# Nanobody variants against a Toprim domain-containing protein

The target is a Toprim domain-containing protein from Acidobacteriota, possibly a single domain of it.

Target sequence: MLCATSGSKGGLYAWEQVQQCSEVILVEGLFDYAVLWQAGFRHLTCSLGAHLNTYQFRQLCDRPRTVFLTFDVDANGSGQQASQQLAQRLRAQGIAARRVLLPEGHDPNSFFVHGGDAGQFQALLGVAQP

Starting nanobody, numbered sequentially along the chain: QVQLVESGGGSVQAGGSLRLSCAASGQTSSIDWMGWFRQAPGKEREGVAALLWNDGSTYYADSVKGRFTVSLDNAKNTVYLQMNSLKPEDTALYYCAALAYPTDGENPGELGLYWGQGTQVTVSA

In silico complex, binder last:
């Protein structure tokens, strides 16, 4: 089976679907990917882990784009710091990195579990912070 | 088109174990990954565990790491979820999910998300 989007070899999941997009939503895991896909979001990829490896980082930087960083924020703030550091690294490479701040520290999976919907998520993309 | 059938749910005391099964049929060669979600009363579905089909890599929610194990039997196109050290907060309807590409090639960049009907897991204190 030729699955061009299997991130199993270190790349971003389903990268070929979004490589040509000027805007890409980046989430941390497959569960976040699945719930956003279910909600209708298609310019979507995931890192399959809390941190991008070098190959994944280069994929995001292969052409100009906006990247919506949609990572979870843990109670001690370490996820928020990692997201800010990634955004800085991406901007140093000419990528318009925007951080999506879900209410109450949710990731996309838990956001929808606690009553969030697609319209609310779309609005959060619109106000995502540099 | 992928069909998913879960089994293995039931009631168990806290600290106990259960094993869920999810048999995939139909266009199974197009599956990228399979996994398990759960839905507690009054909540949306949340991810539990996933397995990438091509290399067997596994991913877990933090709340189940070390207690749950997802595995694959390729010959049977069946994914299992071994649930150990169960807690009352694990009580939920557990759904199998599969993310797959269309097999006809008309939309080679489009994924399809498929769900089973769910199997109930109840953990008593």
């Amino acid at each position: 089976m030729l699955c061009a989007t299997s991130g199993s070899k270190g790349g971003l999941y389903a990268w070929e679907q979004v490589q040509q997009c000027s805007e890409v939503i980046l989430v941390e895991g497959l569960f976040d990917y699945a719930v956003l896909w279910q909600a209708g979001f298609r310019h979507l990829t995931c890192s399959l882990g809390a941190h991008l490896n070098t190959y994944q980082f280069r994929q995001l930087c292969d052409r100009p784009r906006t990247v919506f960083l949609t990572f979870d924020v843990d109670a001690n703030g370490s996820g928020q710091q990692a997201s800010q550091q990634l955004a800085q690294r991406l901007r140093a490479q000419g990528i318009a990195a925007r951080r999506v701040l879900l209410p109450e520290g949710h990731d996309p999976n838990s956001f929808f579990v606690h009553g969030g919907d697609a319209g609310q998520f779309q609005a959060l993309l619109g106000v995502a912070q540099p | 088109q992928v069909q998913l059938v879960e089994s293995g749910g039931g009631s168990v005391q806290a600290g106990g174990s259960l094993r869920l099964s999810c048999a995939a049929s139909g266009q199974t060669s197009s599956i990228d990954w399979m996994g398990w979600f759960r839905q507690a009363p009054g909540k949306e579905r949340e991810g539990v565990a996933a397995l990438l089909w091509n290399d067997g890599s596994t991913y877990y929610a933090d709340s189940v790491k070390g207690r749950f194990t997802v595995s694959l039997d390729n010959a049977k196109n069946t994914v299992y979820l071994q649930m150990n050290s169960l807690k009352p907060e694990d009580t939920a309807l557990y759904y199998c999910a599969a993310l797959a590409y269309p097999t006809d090639g008309e939309n080679p960049g489009e994924l399809g998300l498929y769900w089973g009907q769910g199997t109930q897991v109840t953990v008593s204190a």

All structures and effects on binding described here are computed, with none measured in the lab.

## CDR2 and the early part of CDR3

Y59->L, in the nanobody's CDR2, is predicted to bind worse than the starting design. The tyrosine rests against the target's L30 and L48, while the leucine variant has no reliable docked position. Leucine keeps the hydrophobic character, so the ring's reach or flat face may be what matters here. Y59 stays.

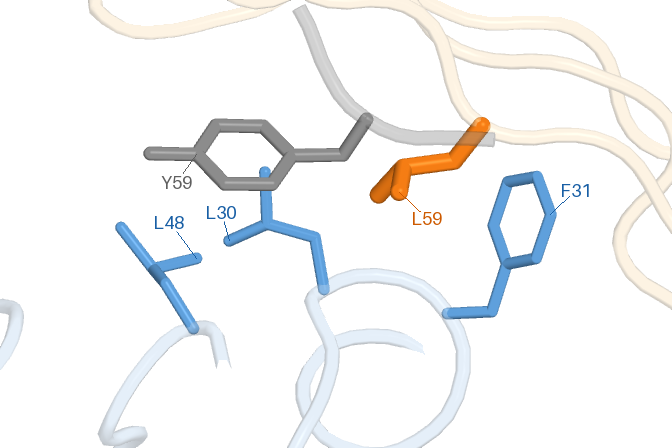
Y59->L near target residues L30, F31 and L48, with the old side chain in gray, the new one in orange and the target's residues in blue. Throughout, dashed lines are the polar contacts of just the one model drawn; the text goes by what most predictions agree on, which may be fewer bonds.

Y101->R, in CDR3, comes out ahead in the prediction and becomes the best design so far. The tyrosine only grazes the target's C3, T5 and A14, and the arginine just brushes A14 and Q17. Elsewhere, the hydrogen bonds from binder W33 to target Y13 and from binder N54 to target S8 drop out. These contacts don't explain the gain, though a positive charge may suit the neighborhood of the target's E16.

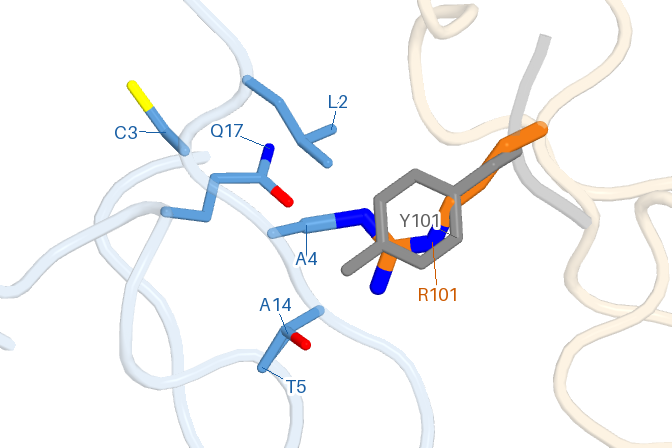
Y101->R, with target residues including C3, T5, A14 and Q17.

The calculation also favors T103->S, which is carried forward alongside R101. Neither side chain at this CDR3 position keeps a steady contact with the target. In the framework, E46 takes over from E44 against the target's V113, and W115 gains packing against its Q38. Removing a methyl group may let the loop settle differently, but any benefit appears to be indirect.

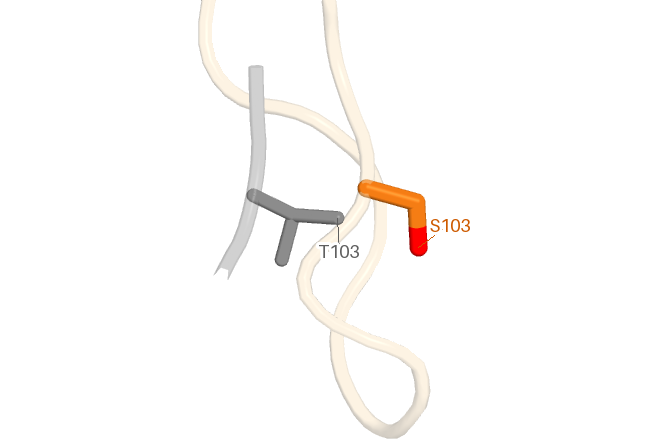
T103->S, with no target residue close enough to be drawn.

N54->W, back in CDR2, comes out about level with the best design so far in the prediction. In the current model, the asparagine again donates or accepts a hydrogen bond with the target's S8. Tryptophan instead lies against S8 and Y13, so added surface seems roughly to compensate for the lost polar interaction. N54 is kept.

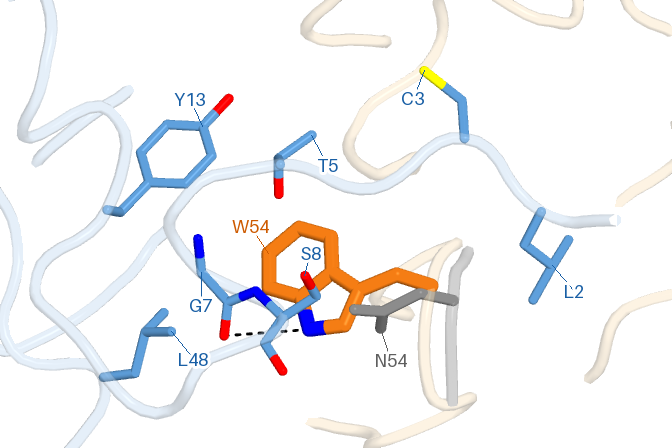
N54->W, with target residues including S8 and Y13.

Reversing the earlier change with R101->Y is disfavored by the calculation. With S103 in place, the modelled arginine forms a salt bridge with the target's E16, whereas tyrosine only skims its L2, A14 and Q17. Arginine has now come out ahead with either residue at position 103. Charge pairing is a plausible reason, although the bridge was not evident when arginine first went in. R101 remains.

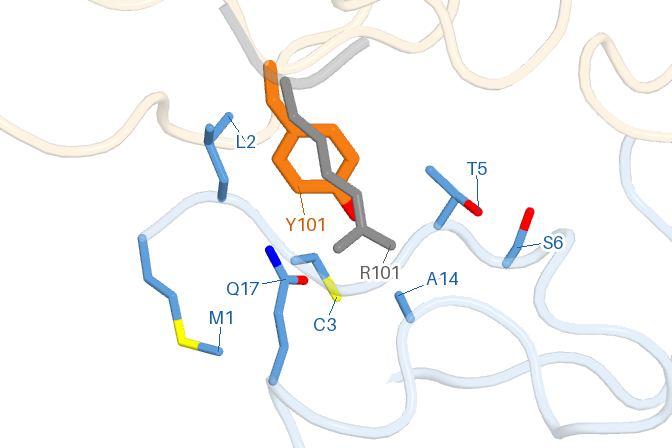
R101->Y, with target residues including L2, A14 and Q17.

## CDR3 around the target's W37

L111->I is predicted to bind about as well as the best design so far, and is not adopted. Leucine sits against the target's Y33 and W37, both on one helix. Isoleucine keeps W37 and exchanges Y33 for Q17. The two side chains are alike in size and hydrophobicity, and the site seems to accept either branching pattern.

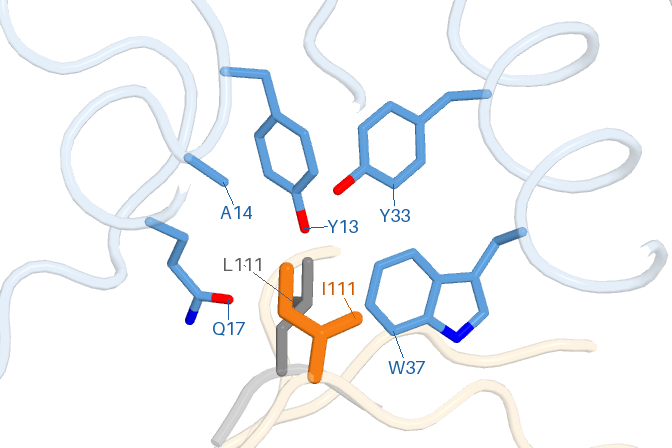
L111->I, with target residues including Q17, Y33 and W37.

With L113->M, the design falls behind in the prediction. The leucine contacts the target's W37 and Q38, while methionine shifts to A34 and W37. The framework's F37 also loses its packing against target F31. A compact, branched side chain may seat this part of the nanobody better than a flexible one, so L113 stays.

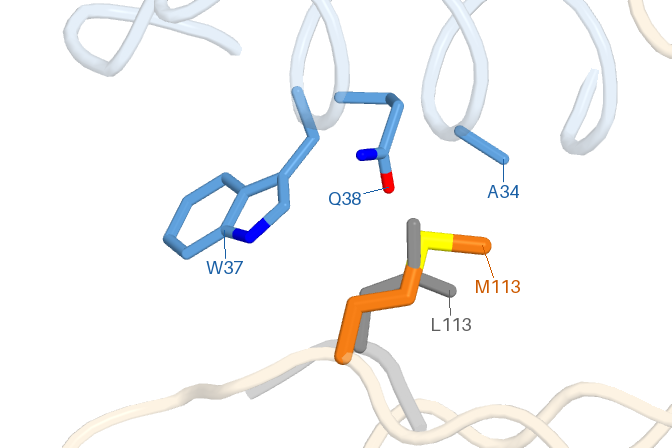
L113->M beside target residues A34, W37 and Q38.

L111->R is predicted to bind worse. Arginine gives up leucine's contact with the target's Y33 and lies against Q17 and W37, just as isoleucine does at no apparent cost. That shift alone is therefore an unlikely cause. More telling is that binder R101 loses its salt bridge with target E16, which suggests that another positive charge nearby disturbs the pairing. Leucine is retained.

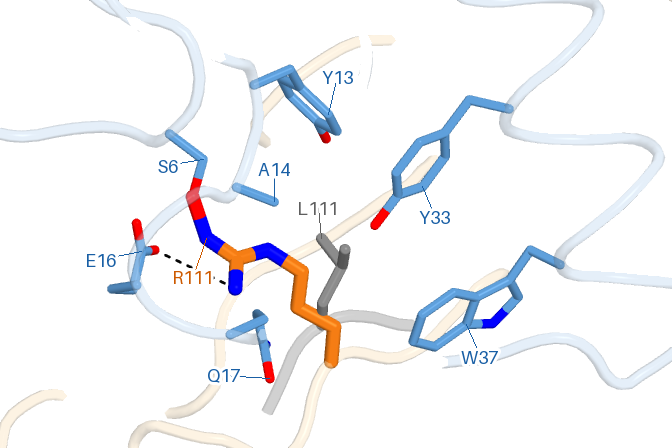
L111->R, with target residues including E16, Q17, Y33 and W37.

The calculation disfavors G112->L, and the glycine is kept. Both residues make only glancing contact with the target's W37, so the added side chain contributes little directly. Binder L111 gains a backbone hydrogen bond to W37, and Y59 picks up target L48. However, binder L113 comes away from W37, and F37 from target A34. Glycine may permit a loop shape that keeps those residues seated.

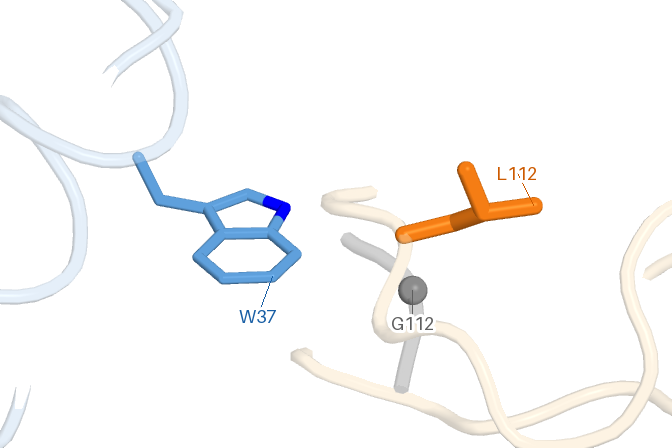
G112->L next to the target's W37.

## CDR1

I31->E comes out behind the best design so far in the prediction and is dropped. Isoleucine has no steady target contact, and glutamate merely brushes the target's A4. The neighboring binder residue D32 loses its hydrogen bond to target Y13, and E46 leaves target V113, although Y59 gains target L48. A negative charge beside D32, or the loss of a hydrophobic side chain that supports the loop, could be responsible.

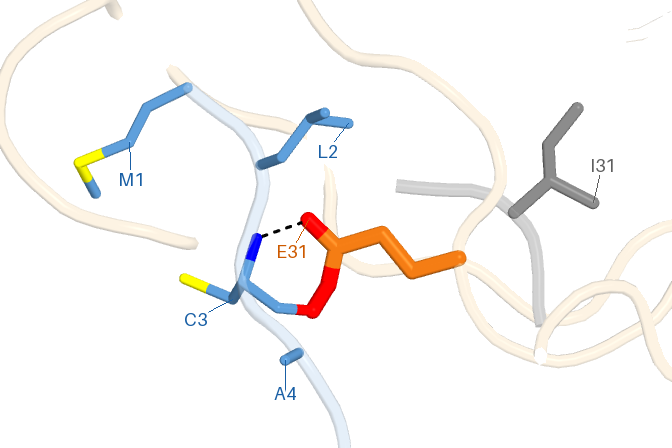
I31->E near target residues M1, L2, C3 and A4.

T28->S is predicted to bind worse, so T28 stays. Neither residue holds a contact with the target, and the differences appear far from the change. In the framework, E44 moves from the target's F112 to V113, E46 loses V113, and G47 loses its backbone hydrogen bond to target N109. Binder Y59 again gains target L48. The nanobody seems to sit differently, but the contacts don't reveal why.

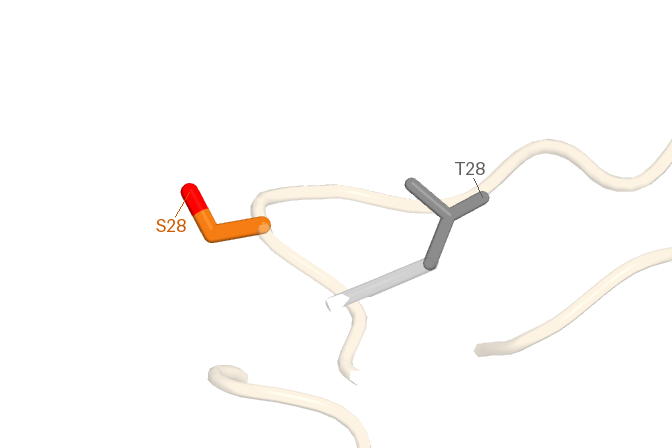
T28->S, with the old binder laid onto the new pose and no target residue close enough to be drawn.

D32->L is strongly disfavored by the calculation. The aspartate forms hydrogen bonds with the target's T5 and Y13 and also rests against Y13. With leucine, no dependable binding arrangement emerges. Leucine has a similar branched shape but no side-chain atoms that can accept a hydrogen bond, so the polar interactions probably matter most. D32 is retained.

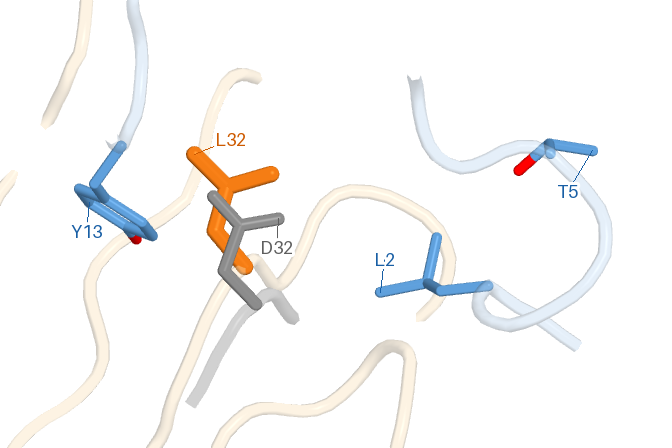
D32->L beside target residues L2, T5 and Y13.

For S29->V, predicted binding is much worse, and the serine stays. Neither residue touches the target consistently, yet contacts vanish across the interface: binder E46 with target V113, G47's backbone hydrogen bond with target N109, and L111 with target Y33. Valine lacks serine's hydroxyl and restricts the backbone more, so it might distort CDR1. The contacts alone don't account for so large an effect.

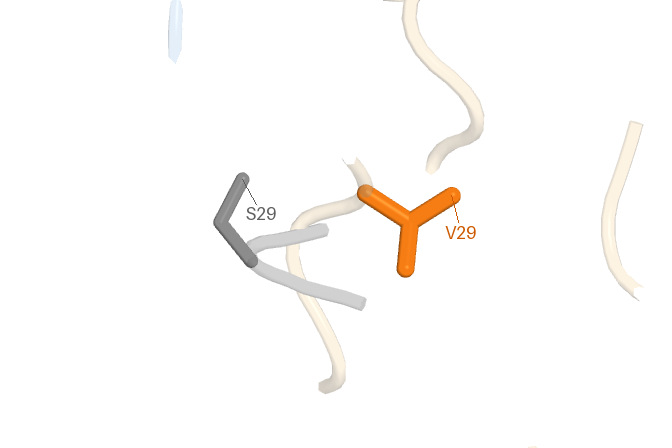
S29->V, with the old binder laid onto the new pose and no target residue near enough to show.

## CDR3 at the target's Y33

L99->Y comes out far behind in the prediction and is not kept. Leucine nestles against the target's Y33, whereas the tyrosine variant cannot be placed on the target with any confidence. A rigid ring with a polar tip may be too bulky, or the wrong shape, for a spot bordered by the target's own aromatic residues.

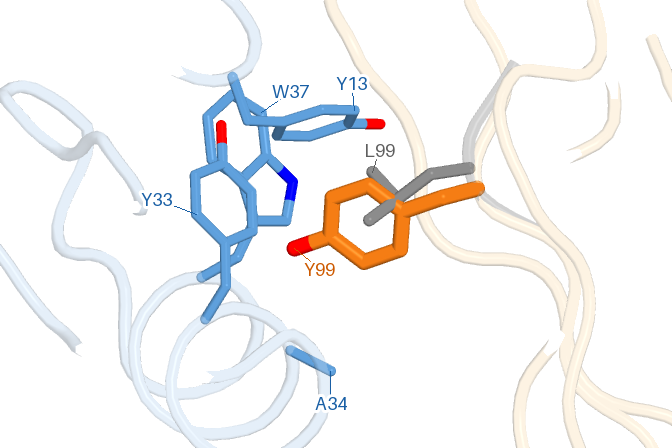
L99->Y among target residues Y13, Y33, A34 and W37.

L99->M is strongly favored by the calculation and is adopted. Methionine preserves leucine's contact with the target's Y33 and also reaches W37. Its unbranched, flexible chain can probably bend into a space that tyrosine cannot fit, and its sulfur is well suited to aromatic neighbors. The same change is disfavored at position 113, so the benefit seems to depend on this local geometry.

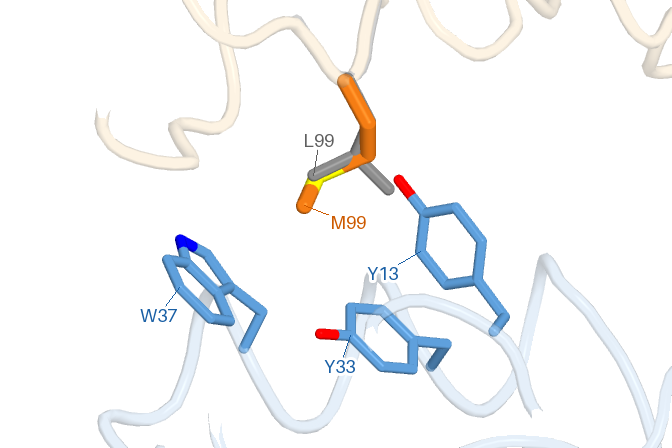
L99->M among target residues Y13, Y33 and W37.

## The interface as a whole

The best design overall carries L99->M/Y101->R/T103->S. It is predicted to bind far better than the starting nanobody, and its interface is modelled with confidence.

Final sequence: QVQLVESGGGSVQAGGSLRLSCAASGQTSSIDWMGWFRQAPGKEREGVAALLWNDGSTYYADSVKGRFTVSLDNAKNTVYLQMNSLKPEDTALYYCAAMARPSDGENPGELGLYWGQGTQVTVSA

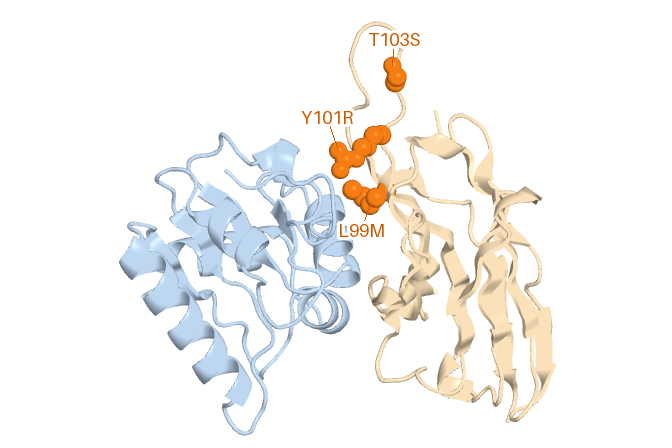
The whole final complex, with the target in pale blue, the binder in pale orange and the side chains that differ from the start as orange spheres.

The predictions favor aliphatic CDR3 side chains against the helix bearing the target's Y33, W37 and Q38. That means flexible methionine at binder position 99, leucine or isoleucine at 111, and leucine at 113, with glycine between the last two. They also favor arginine at 101, within reach of the target's E16, and serine at 103.

In CDR1, the modelled interface calls for aspartate at 32, which joins binder W33 in hydrogen bonding to the target's Y13. In CDR2, tyrosine is preferred to leucine at 59, against target L30, while 54 accepts asparagine or tryptophan.

Other binder contacts appear in the final model but were never tested by a change. W33, F37, A50 and L52 cover the target's L30, F31 and A34, and E44 lies against its F112. W115 and the backbone of G47 form hydrogen bonds with target Q38 and N109, respectively.

The calculations argue most strongly against tyrosine at 99, leucine at 32 and valine at 29. They also discourage arginine at 111, leucine at 112 and methionine at 113. Finally, they favor leaving T28, S29 and I31 alone: none holds a steady target contact, yet each change tried there is predicted to weaken binding.